# Lecture Notes: A Nanobody Against a DUF3795 Domain-Containing Protein

The target is a DUF3795 domain-containing protein from Eubacteriales, and the binder is a nanobody, numbered sequentially along the chain shown.

Target sequence: MEPVMIAPCGMNCELCVSRQREKKKCPGCRGGDGHKPAGCVNCVIRNCARLPGSGFCYDCGQYCARIKSLDKRYRTSYGMSMLDNLEDLRTLGMEAFLRREEKRWTCPHCGAMLCVHRDKCPSCGVKWR

Starting binder sequence: QVQLQESGGGLVQPGGSLRLSCTASESISGIYSKGWYRQISGKERELVARIYEGRPFEDYSDSVKGRFTITRDNTKNTVYLQMNSLKRGDTAVYYCNARFYESGDGVHIWGQGTQVTVSS

Predicted complex (target, then binder):
């Protein structure tokens, strides 16, 4: 997993269904707009003028209503917290965070990468959440 | 309103062990995560260990990995932190924590804290 694939909001874009599809793979939030879902092209967090180009929402000093709303949506829909990712990244550093992400998101049955948007391994179909 | 109560803190020698307990005032539905944070004097509160409801993930800070173990007993509304091979750098106030799926802004519920002191 590469640092550039971690979005300003804390999303790990390697786990996204739009990244994992066979054709027209999303380049990640920090990449160009080609092959991004329209919601990602227009995302107010990705396009936030207060963040440096390589920055994260934890650089802003406090979490705003927009990141808190995204966090709630991902917790309730997919069981993943943007705020947890942001705080863990800030405290662990990028290298340690990515090592945890690689271990956490590996299917224990077949070793394929899991998808945050799905409750079953894309390769072997074992339910992981 | 749900309240969290920590116990099991105290004074221990380097290399020793302690087991912290955190009991909720009532059975809690809709829990996203629960775990332990600590505040070392003069520093911000940091994650120690965290587990998730309905998912197989366990998180440990690098400084405690291999020495501390988080477990739970849902029949007692209790989560535990087994702390082995304690070091002077583990001296802190330890806080129990919970987060809900439905909490609006990702609100944490915190216990009052229990002091752990590692000293010879």
């Amino acid at each position: 997993m590469e640092p550039v694939m971690i979005a300003p909001c804390g999303m790990n874009c390697e786990l996204c269904v739009s990244r994992q599809r066979e054709k027209k793979k999303c380049p990640g939030c920090r990449g160009g707009d080609g092959h991004k879902p329209a919601g990602c092209v227009n995302c107010v967090i990705r396009n936030c003028a207060r963040l440096p180009g390589s920055g994260f929402c934890y650089d802003c000093g406090q979490y705003c209503a927009r990141i808190k709303s995204l966090d709630k949506r991902y917790r309730t829909s997919y069981g993943m917290s943007m705020l947890d990712n942001l705080e863990d990244l800030r405290t662990l550093g990028m290298e340690a965070f990515l090592r945890r992400e690689e271990k956490r998101w590996t299917c224990p049955h077949c070793g394929a990468m899991l998808c945050v948007h799905r409750d079953k391994c894309p390769s072997c179909g074992v339910k992981w959440r | 309103q749900v309240q969290l109560q920590e116990s099991g803190g105290g004074l221990v020698q380097p290399g020793g062990s302690l087991r912290l307990s955190c009991t909720a005032s009532e059975s809690i539905s809709g829990i996203y995560s629960k775990g332990w944070y600590r505040q070392i004097s003069g520093k911000e509160r940091e994650l120690v260990a965290r587990i998730y409801e309905g998912r197989p993930f366990e998180d440990y800070s690098d400084s405690v990995k291999g020495r501390f173990t988080i477990t739970r007993d849902n029949t007692k509304n209790t989560v535990y932190l087994q702390m082995n091979s304690l070091k002077r750098g583990d001296t802190a106030v330890y806080y129990c924590n919970a987060r809900f799926y439905e909490s609006g802004d990702g609100v944490h519920i915190w216990g009052q804290g229990t002091q752990v002191t590692v000293s010879s």

Every structure and every binding outcome below was computed, not measured in the laboratory.

## CDR2 and the CDR3 loop

The first mutant, R50A/F57L, changed two CDR2 residues of the binder. Its consequence for complex formation was predicted to be a large loss, so the starting design remained the incumbent, the best design so far. In the incumbent, R50 formed salt bridges with target residues D84 and D88, while F57 lay against R104, W105 and W128. The mutant gave no reliable modelled pose, so its own contacts are unknown. Alanine carries no charge to offer the two acids, which probably contributed, but the pair was tested together and the blame cannot be divided.

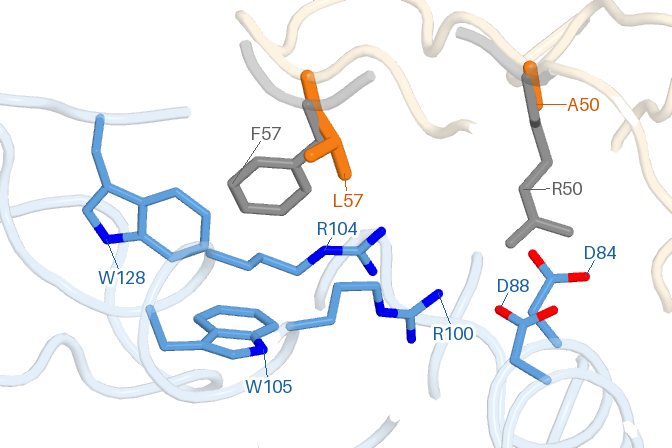
Close-up of R50A/F57L laid onto the earlier design's pose, with the old side chains gray, the new ones orange and target residues including D84, D88, R104 and W128 blue. The close-ups each come from a single predicted structure, whose polar contacts are dashed; the description keeps to bonds found in a majority of the models.

The next mutant, Y101L/G104S, altered two CDR3 positions. Binding was predicted to be stronger, and this mutant became the incumbent. Y101 had rested against target residues R75 and T76. L101 still covered T76, and its backbone now hydrogen-bonded to R75. Position 104 made only slight contact with the target before and after. Leucine, smaller than tyrosine but still greasy, may suit this spot better, though the two mutations were not separated.

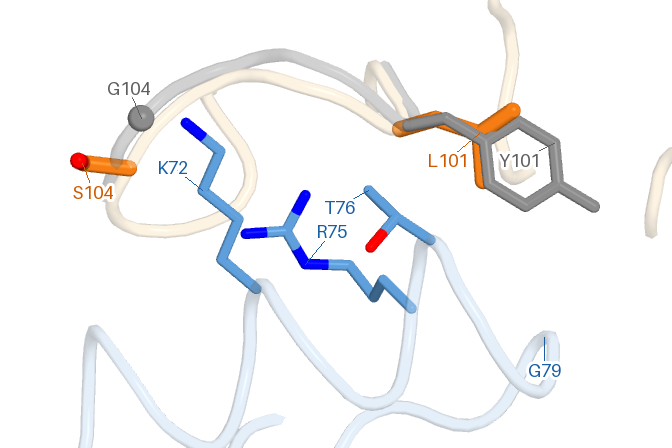
Close-up of Y101L/G104S, with target residues K72, R75, T76 and G79.

## D59, Y32 and their CDR3 partners

D59Q/E102Y paired a CDR2 mutation with one in CDR3. It was predicted to render the binder far less sticky toward the target, and the incumbent stayed. D59 had formed salt bridges with target residues R100 and R104, despite sitting near the like-charged D88. E102 had contributed a hydrogen bond from its backbone to K72. No dependable pose emerged for the mutant. Glutamine is polar but uncharged, so losing the negative charge opposite two arginines is a plausible cause, with E102Y a possible contributor.

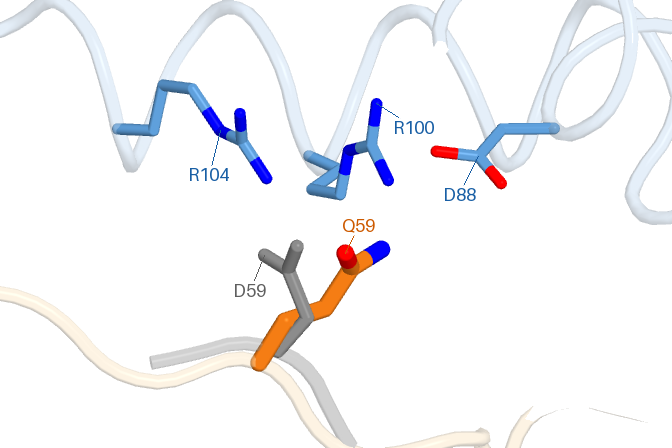
Close-up of D59Q laid onto the earlier design's pose, with target residues D88, R100 and R104.

Y32R/G106R placed one arginine in CDR1 and another in CDR3. The modelled hold on the target was much looser than the incumbent's, and the mutant was dropped. Y32 had been in contact with target residues R75, G79, M80 and S81, and its side chain had hydrogen-bonded to the backbone of S81. G106 had only brushed D71 and R75. The model could not place the mutant with confidence. Arginine lacks tyrosine's aromatic ring, which may matter on this surface, but G106R could also have done harm.

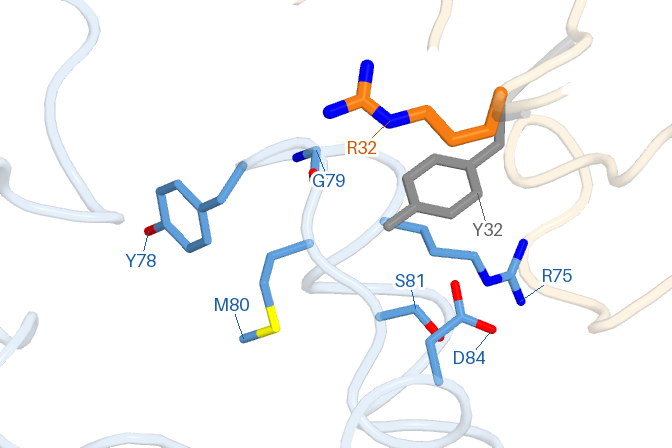
Close-up of Y32R laid onto the earlier design's pose, with target residues including R75, G79, M80 and S81.

Next came D59W/E102R. Introducing this pair brought a large predicted decline in binding, and the incumbent was kept. The starting contacts were those already described: D59 with R100 and R104, and the backbone of E102 with K72. Again there was no trustworthy pose to read. Tryptophan is large and aromatic but has no negative charge, so it could not replace the aspartate's salt bridges. E102R, changed at the same time, may also have contributed.

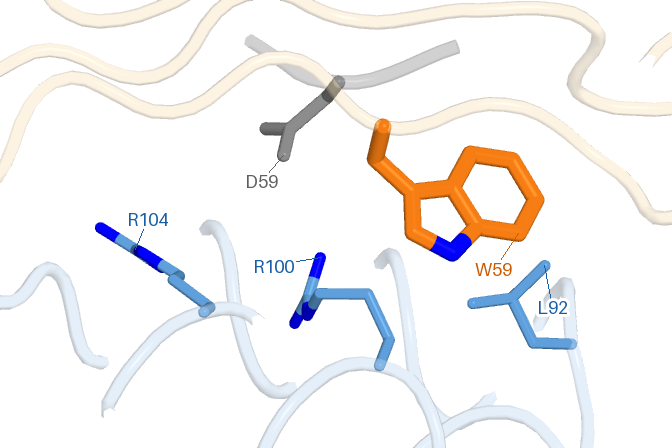
Close-up of D59W, with target residues L92, R100 and R104.

Y32N/E102S returned to CDR1 and CDR3. For this mutant, the interface was predicted to bind far worse, and the incumbent held its place. Y32 had the same contacts with R75, G79, M80 and S81 as before. Asparagine can hydrogen-bond, but it is smaller than tyrosine and has no ring, which might explain a poorer fit. With no confident placement, and with E102 also mutated, that remains an inference.

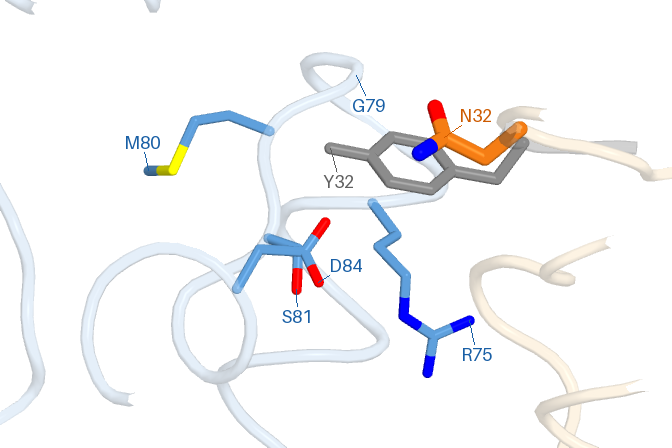
Close-up of Y32N laid onto the earlier design's pose, with target residues including R75, G79, M80 and S81.

## The arginines facing the target's acids

R99Y/E102L changed two nearby CDR3 residues. The predicted consequence for complex formation was a large loss, and the incumbent was unchanged. R99 had formed salt bridges with target residues D71 and D84 and a hydrogen bond to S81, while tolerating the nearby positive charge of R75. Tyrosine carries no positive charge for those acids, a likely problem. The mutant had no settled pose, and E102L was not tested apart from R99Y.

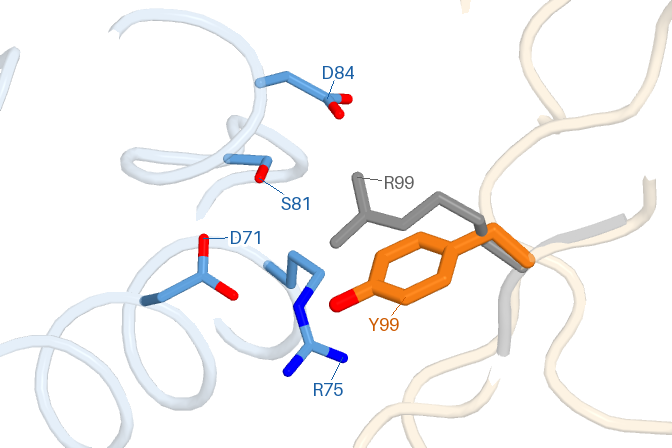
Close-up of R99Y laid onto the earlier design's pose, with target residues D71, R75, S81 and D84.

R50Y/F100Y joined a CDR2 mutation to a CDR3 one. Binding was predicted to be far weaker, so the incumbent survived. R50 still bridged D84 and D88 in the incumbent, and F100 hydrogen-bonded to R75 through its backbone. No convincing pose was found for the mutant. Replacing R50 with an uncharged tyrosine would remove those salt bridges, which is a reasonable explanation. The part played by F100Y is unclear.

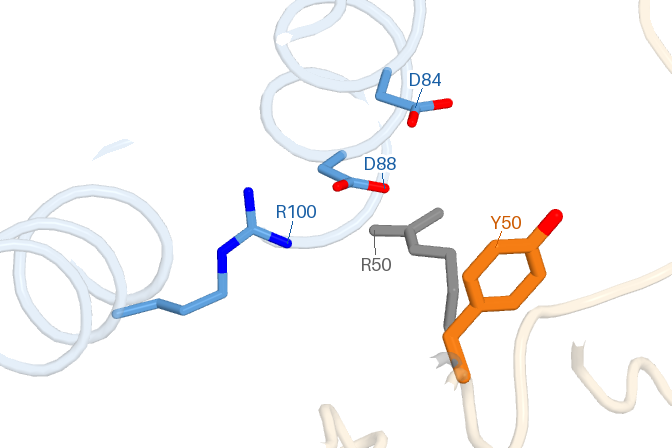
Close-up of R50Y laid onto the earlier design's pose, with target residues D84, D88 and R100.

## CDR2 beside R104 and W128

R55Q/S104E changed CDR2 and CDR3 together. It was predicted to render the binder stickier toward the target, and it became the incumbent. R55 had touched G79 and hydrogen-bonded to its backbone. Q55 kept that hydrogen bond, added one to R104 and rested against W128. At position 104, serine's slight contact with R75 gave way to a salt bridge between E104 and K72. Elsewhere, D59 lost its salt bridge with R104. A neutral side chain beside R104 and an acid beside K72 both make sense by charge, but the gain belongs to the pair.

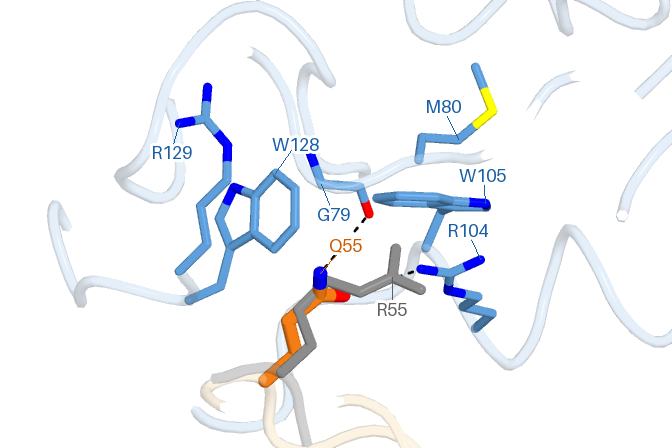
Close-up of R55Q, with target residues including G79, R104, W128 and R129.

R50E/F57I revisited two CDR2 positions. The binder's predicted hold was much looser than the incumbent's, and the mutant was not carried forward. R50 was still bridging D84 and D88, while F57 now lay against R104, L114 and W128. Glutamate would set a negative charge facing two target acids, a probable source of repulsion. The mutant produced no reliable pose, and F57I, which removed an aromatic ring, may have added to the loss.

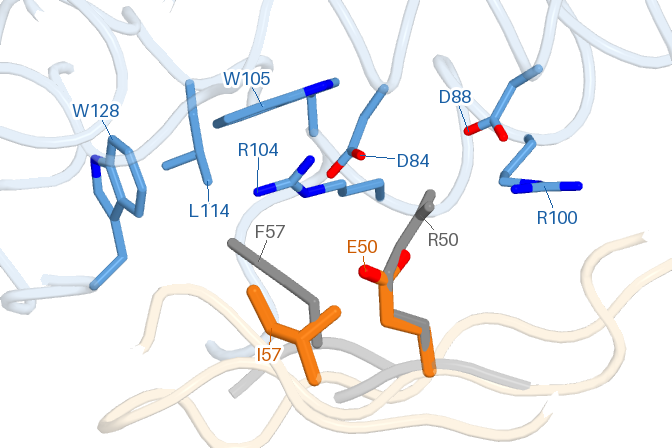
Close-up of R50E/F57I laid onto the earlier design's pose, with target residues including D84, D88, R104 and W128.

With Y52S/Q55K, both mutations fell in CDR2. Introducing them gave a large predicted decline in binding, and the incumbent stood. Y52 had covered R104 and hydrogen-bonded to it; Q55 had reached the backbone of G79, R104 and W128. Lysine would bring a positive charge towards R104, and serine is much smaller than tyrosine. Either could have hurt, and the absence of a confident pose leaves the matter open.

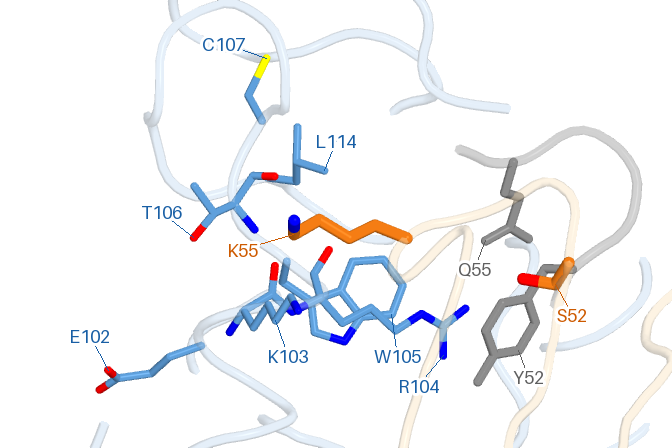
Close-up of Y52S/Q55K laid onto the earlier design's pose, with target residues including K103, R104 and L114.

Y52D/D59N also changed CDR2 twice. For this mutant, the interface was predicted to bind far worse, so the incumbent remained. Y52 had the R104 contacts just described, and D59 rested against R100, close to D88. Aspartate at 52 offered R104 an opposite charge, but not the tyrosine's ring, while asparagine removed the negative charge at 59. Both changes are plausible culprits, and the model gave no dependable pose to decide between them.

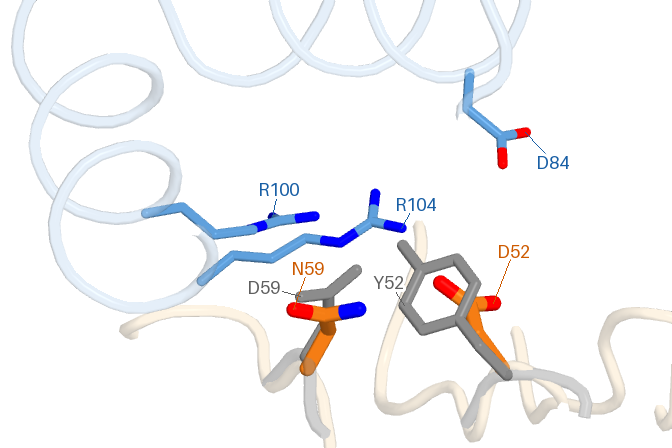
Close-up of Y52D/D59N laid onto the earlier design's pose, with target residues D84, R100 and R104.

## CDR3 around R75

R99W was a single mutation in CDR3. Its consequence for complex formation was predicted to be a large loss, and the incumbent was retained. R99 had kept its salt bridges with D71 and D84 and its hydrogen bond to S81. Tryptophan supplies bulk and an aromatic ring but no positive charge, which probably explains the loss. The modelled pose was again unreliable, but here the outcome belongs to one mutation alone.

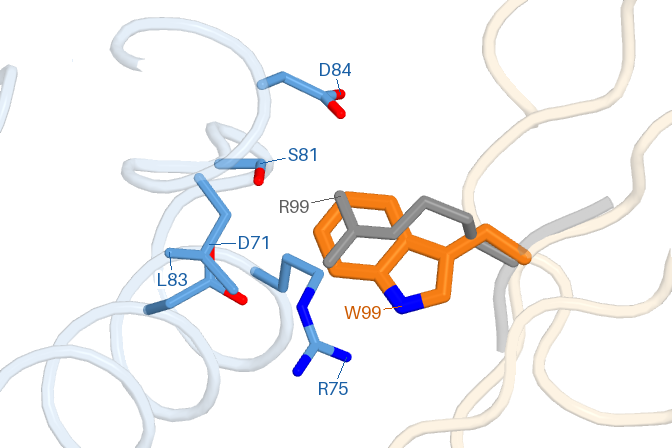
Close-up of R99W laid onto the earlier design's pose, with target residues D71, R75, S81, L83 and D84.

F100P was also a single mutation in CDR3. Binding was predicted to be stronger, and this mutant became the incumbent. The backbone hydrogen bond from F100 to R75 disappeared, leaving P100 only lightly in contact with that residue. Elsewhere, Y32 gained a hydrogen bond to R104 and F57 spread onto R100 and K103, while Y52 lost its hydrogen bond to R104. With contacts both won and lost, the interface does not clearly explain the gain.

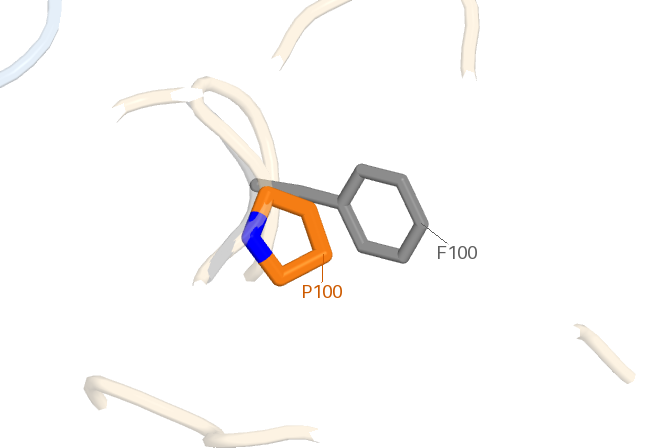
Close-up of F100P, with no target residue close enough to be drawn.

## F57, Y52 and R99 revisited

F57E/S103E put acids in CDR2 and CDR3. It was predicted to render the binder far less sticky toward the target, and the incumbent stayed. F57 had covered R100, K103 and R104. E57 formed a salt bridge with K103 but kept only its contact with R104. Position 103 hydrogen-bonded to R75 through its backbone before and after, and D59 lost its salt bridge with R100. The lost aromatic surface may have outweighed the new charge pairing, but the contacts do not fully account for so large a drop.

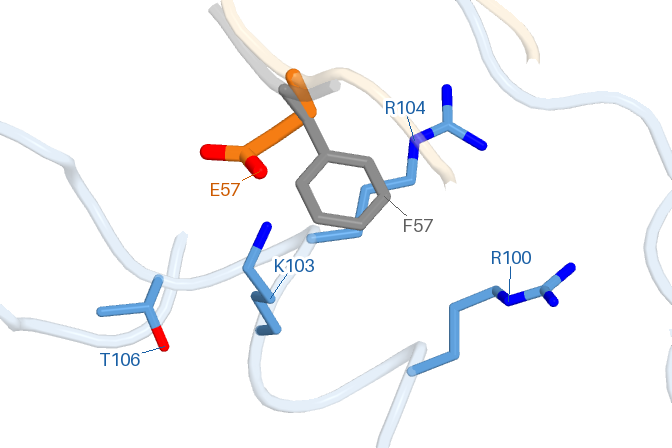
Close-up of F57E, with target residues R100, K103, R104 and T106.

Y52N/R99K combined a CDR2 mutation with one in CDR3. The predicted hold on the target was much looser than the incumbent's, and the mutant was rejected. Y52 had lain against R104, and R99 had bridged D71 and D84. Lysine preserved the positive charge at 99, whereas asparagine removed the ring at 52. The loss of that ring is one possible cause, but without a confident pose R99K cannot be cleared.

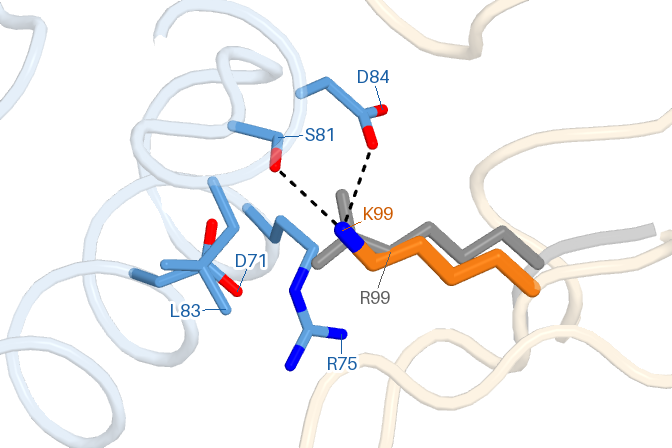
Close-up of R99K, with target residues D71, R75, S81, L83 and D84.

## The best design and what this target wants

The best design was the F100P mutant, which also carried R55Q, Y101L and E104. It was predicted to bind far better than the starting design.

Final binder sequence: QVQLQESGGGLVQPGGSLRLSCTASESISGIYSKGWYRQISGKERELVARIYEGQPFEDYSDSVKGRFTITRDNTKNTVYLQMNSLKRGDTAVYYCNARPLESEDGVHIWGQGTQVTVSS

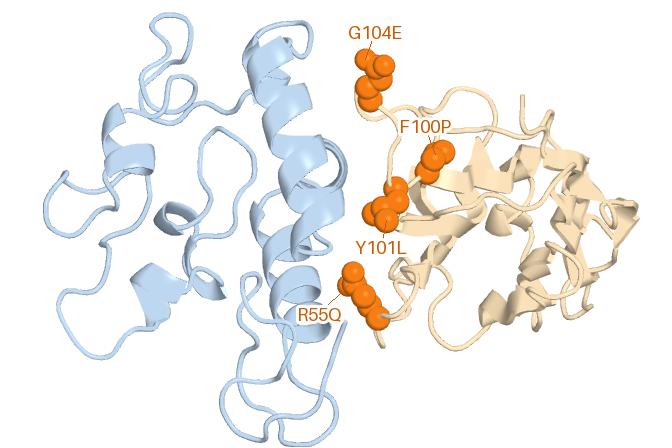
The whole final complex, with the target pale blue, the binder pale orange and the side chains that differ from the start shown as orange spheres.

The predictions favor a binder that matches the target's charges patch by patch. Facing the acids D71, D84 and D88, they favor arginine at binder positions 50 and 99. Neutral replacements at both positions, and an acid at 50, came with large losses, though only R99W was tested alone. Lysine at 99 remains unresolved because Y52 changed with it.

Facing R100 and R104, the predictions favor aspartate at 59; every uncharged replacement tried there accompanied a large loss, always with a partner mutation. Aromatic residues are favored at 32, 52 and 57, where smaller or charged substitutes fared badly, again only in pairs. Glutamine at 55 and glutamate at 104 look useful together, beside R104 and K72 respectively.

In CDR3, leucine at 101 came with a gain shared with G104S, and proline at 100 helped on its own for reasons the contacts leave unclear. E102 is best left alone for now, since every mutant that changed it lost heavily, though never by itself. Above all, the predictions advise against removing the arginines that meet the target's acids, placing an acid at 50, or trading the aromatic side chains for small or charged ones.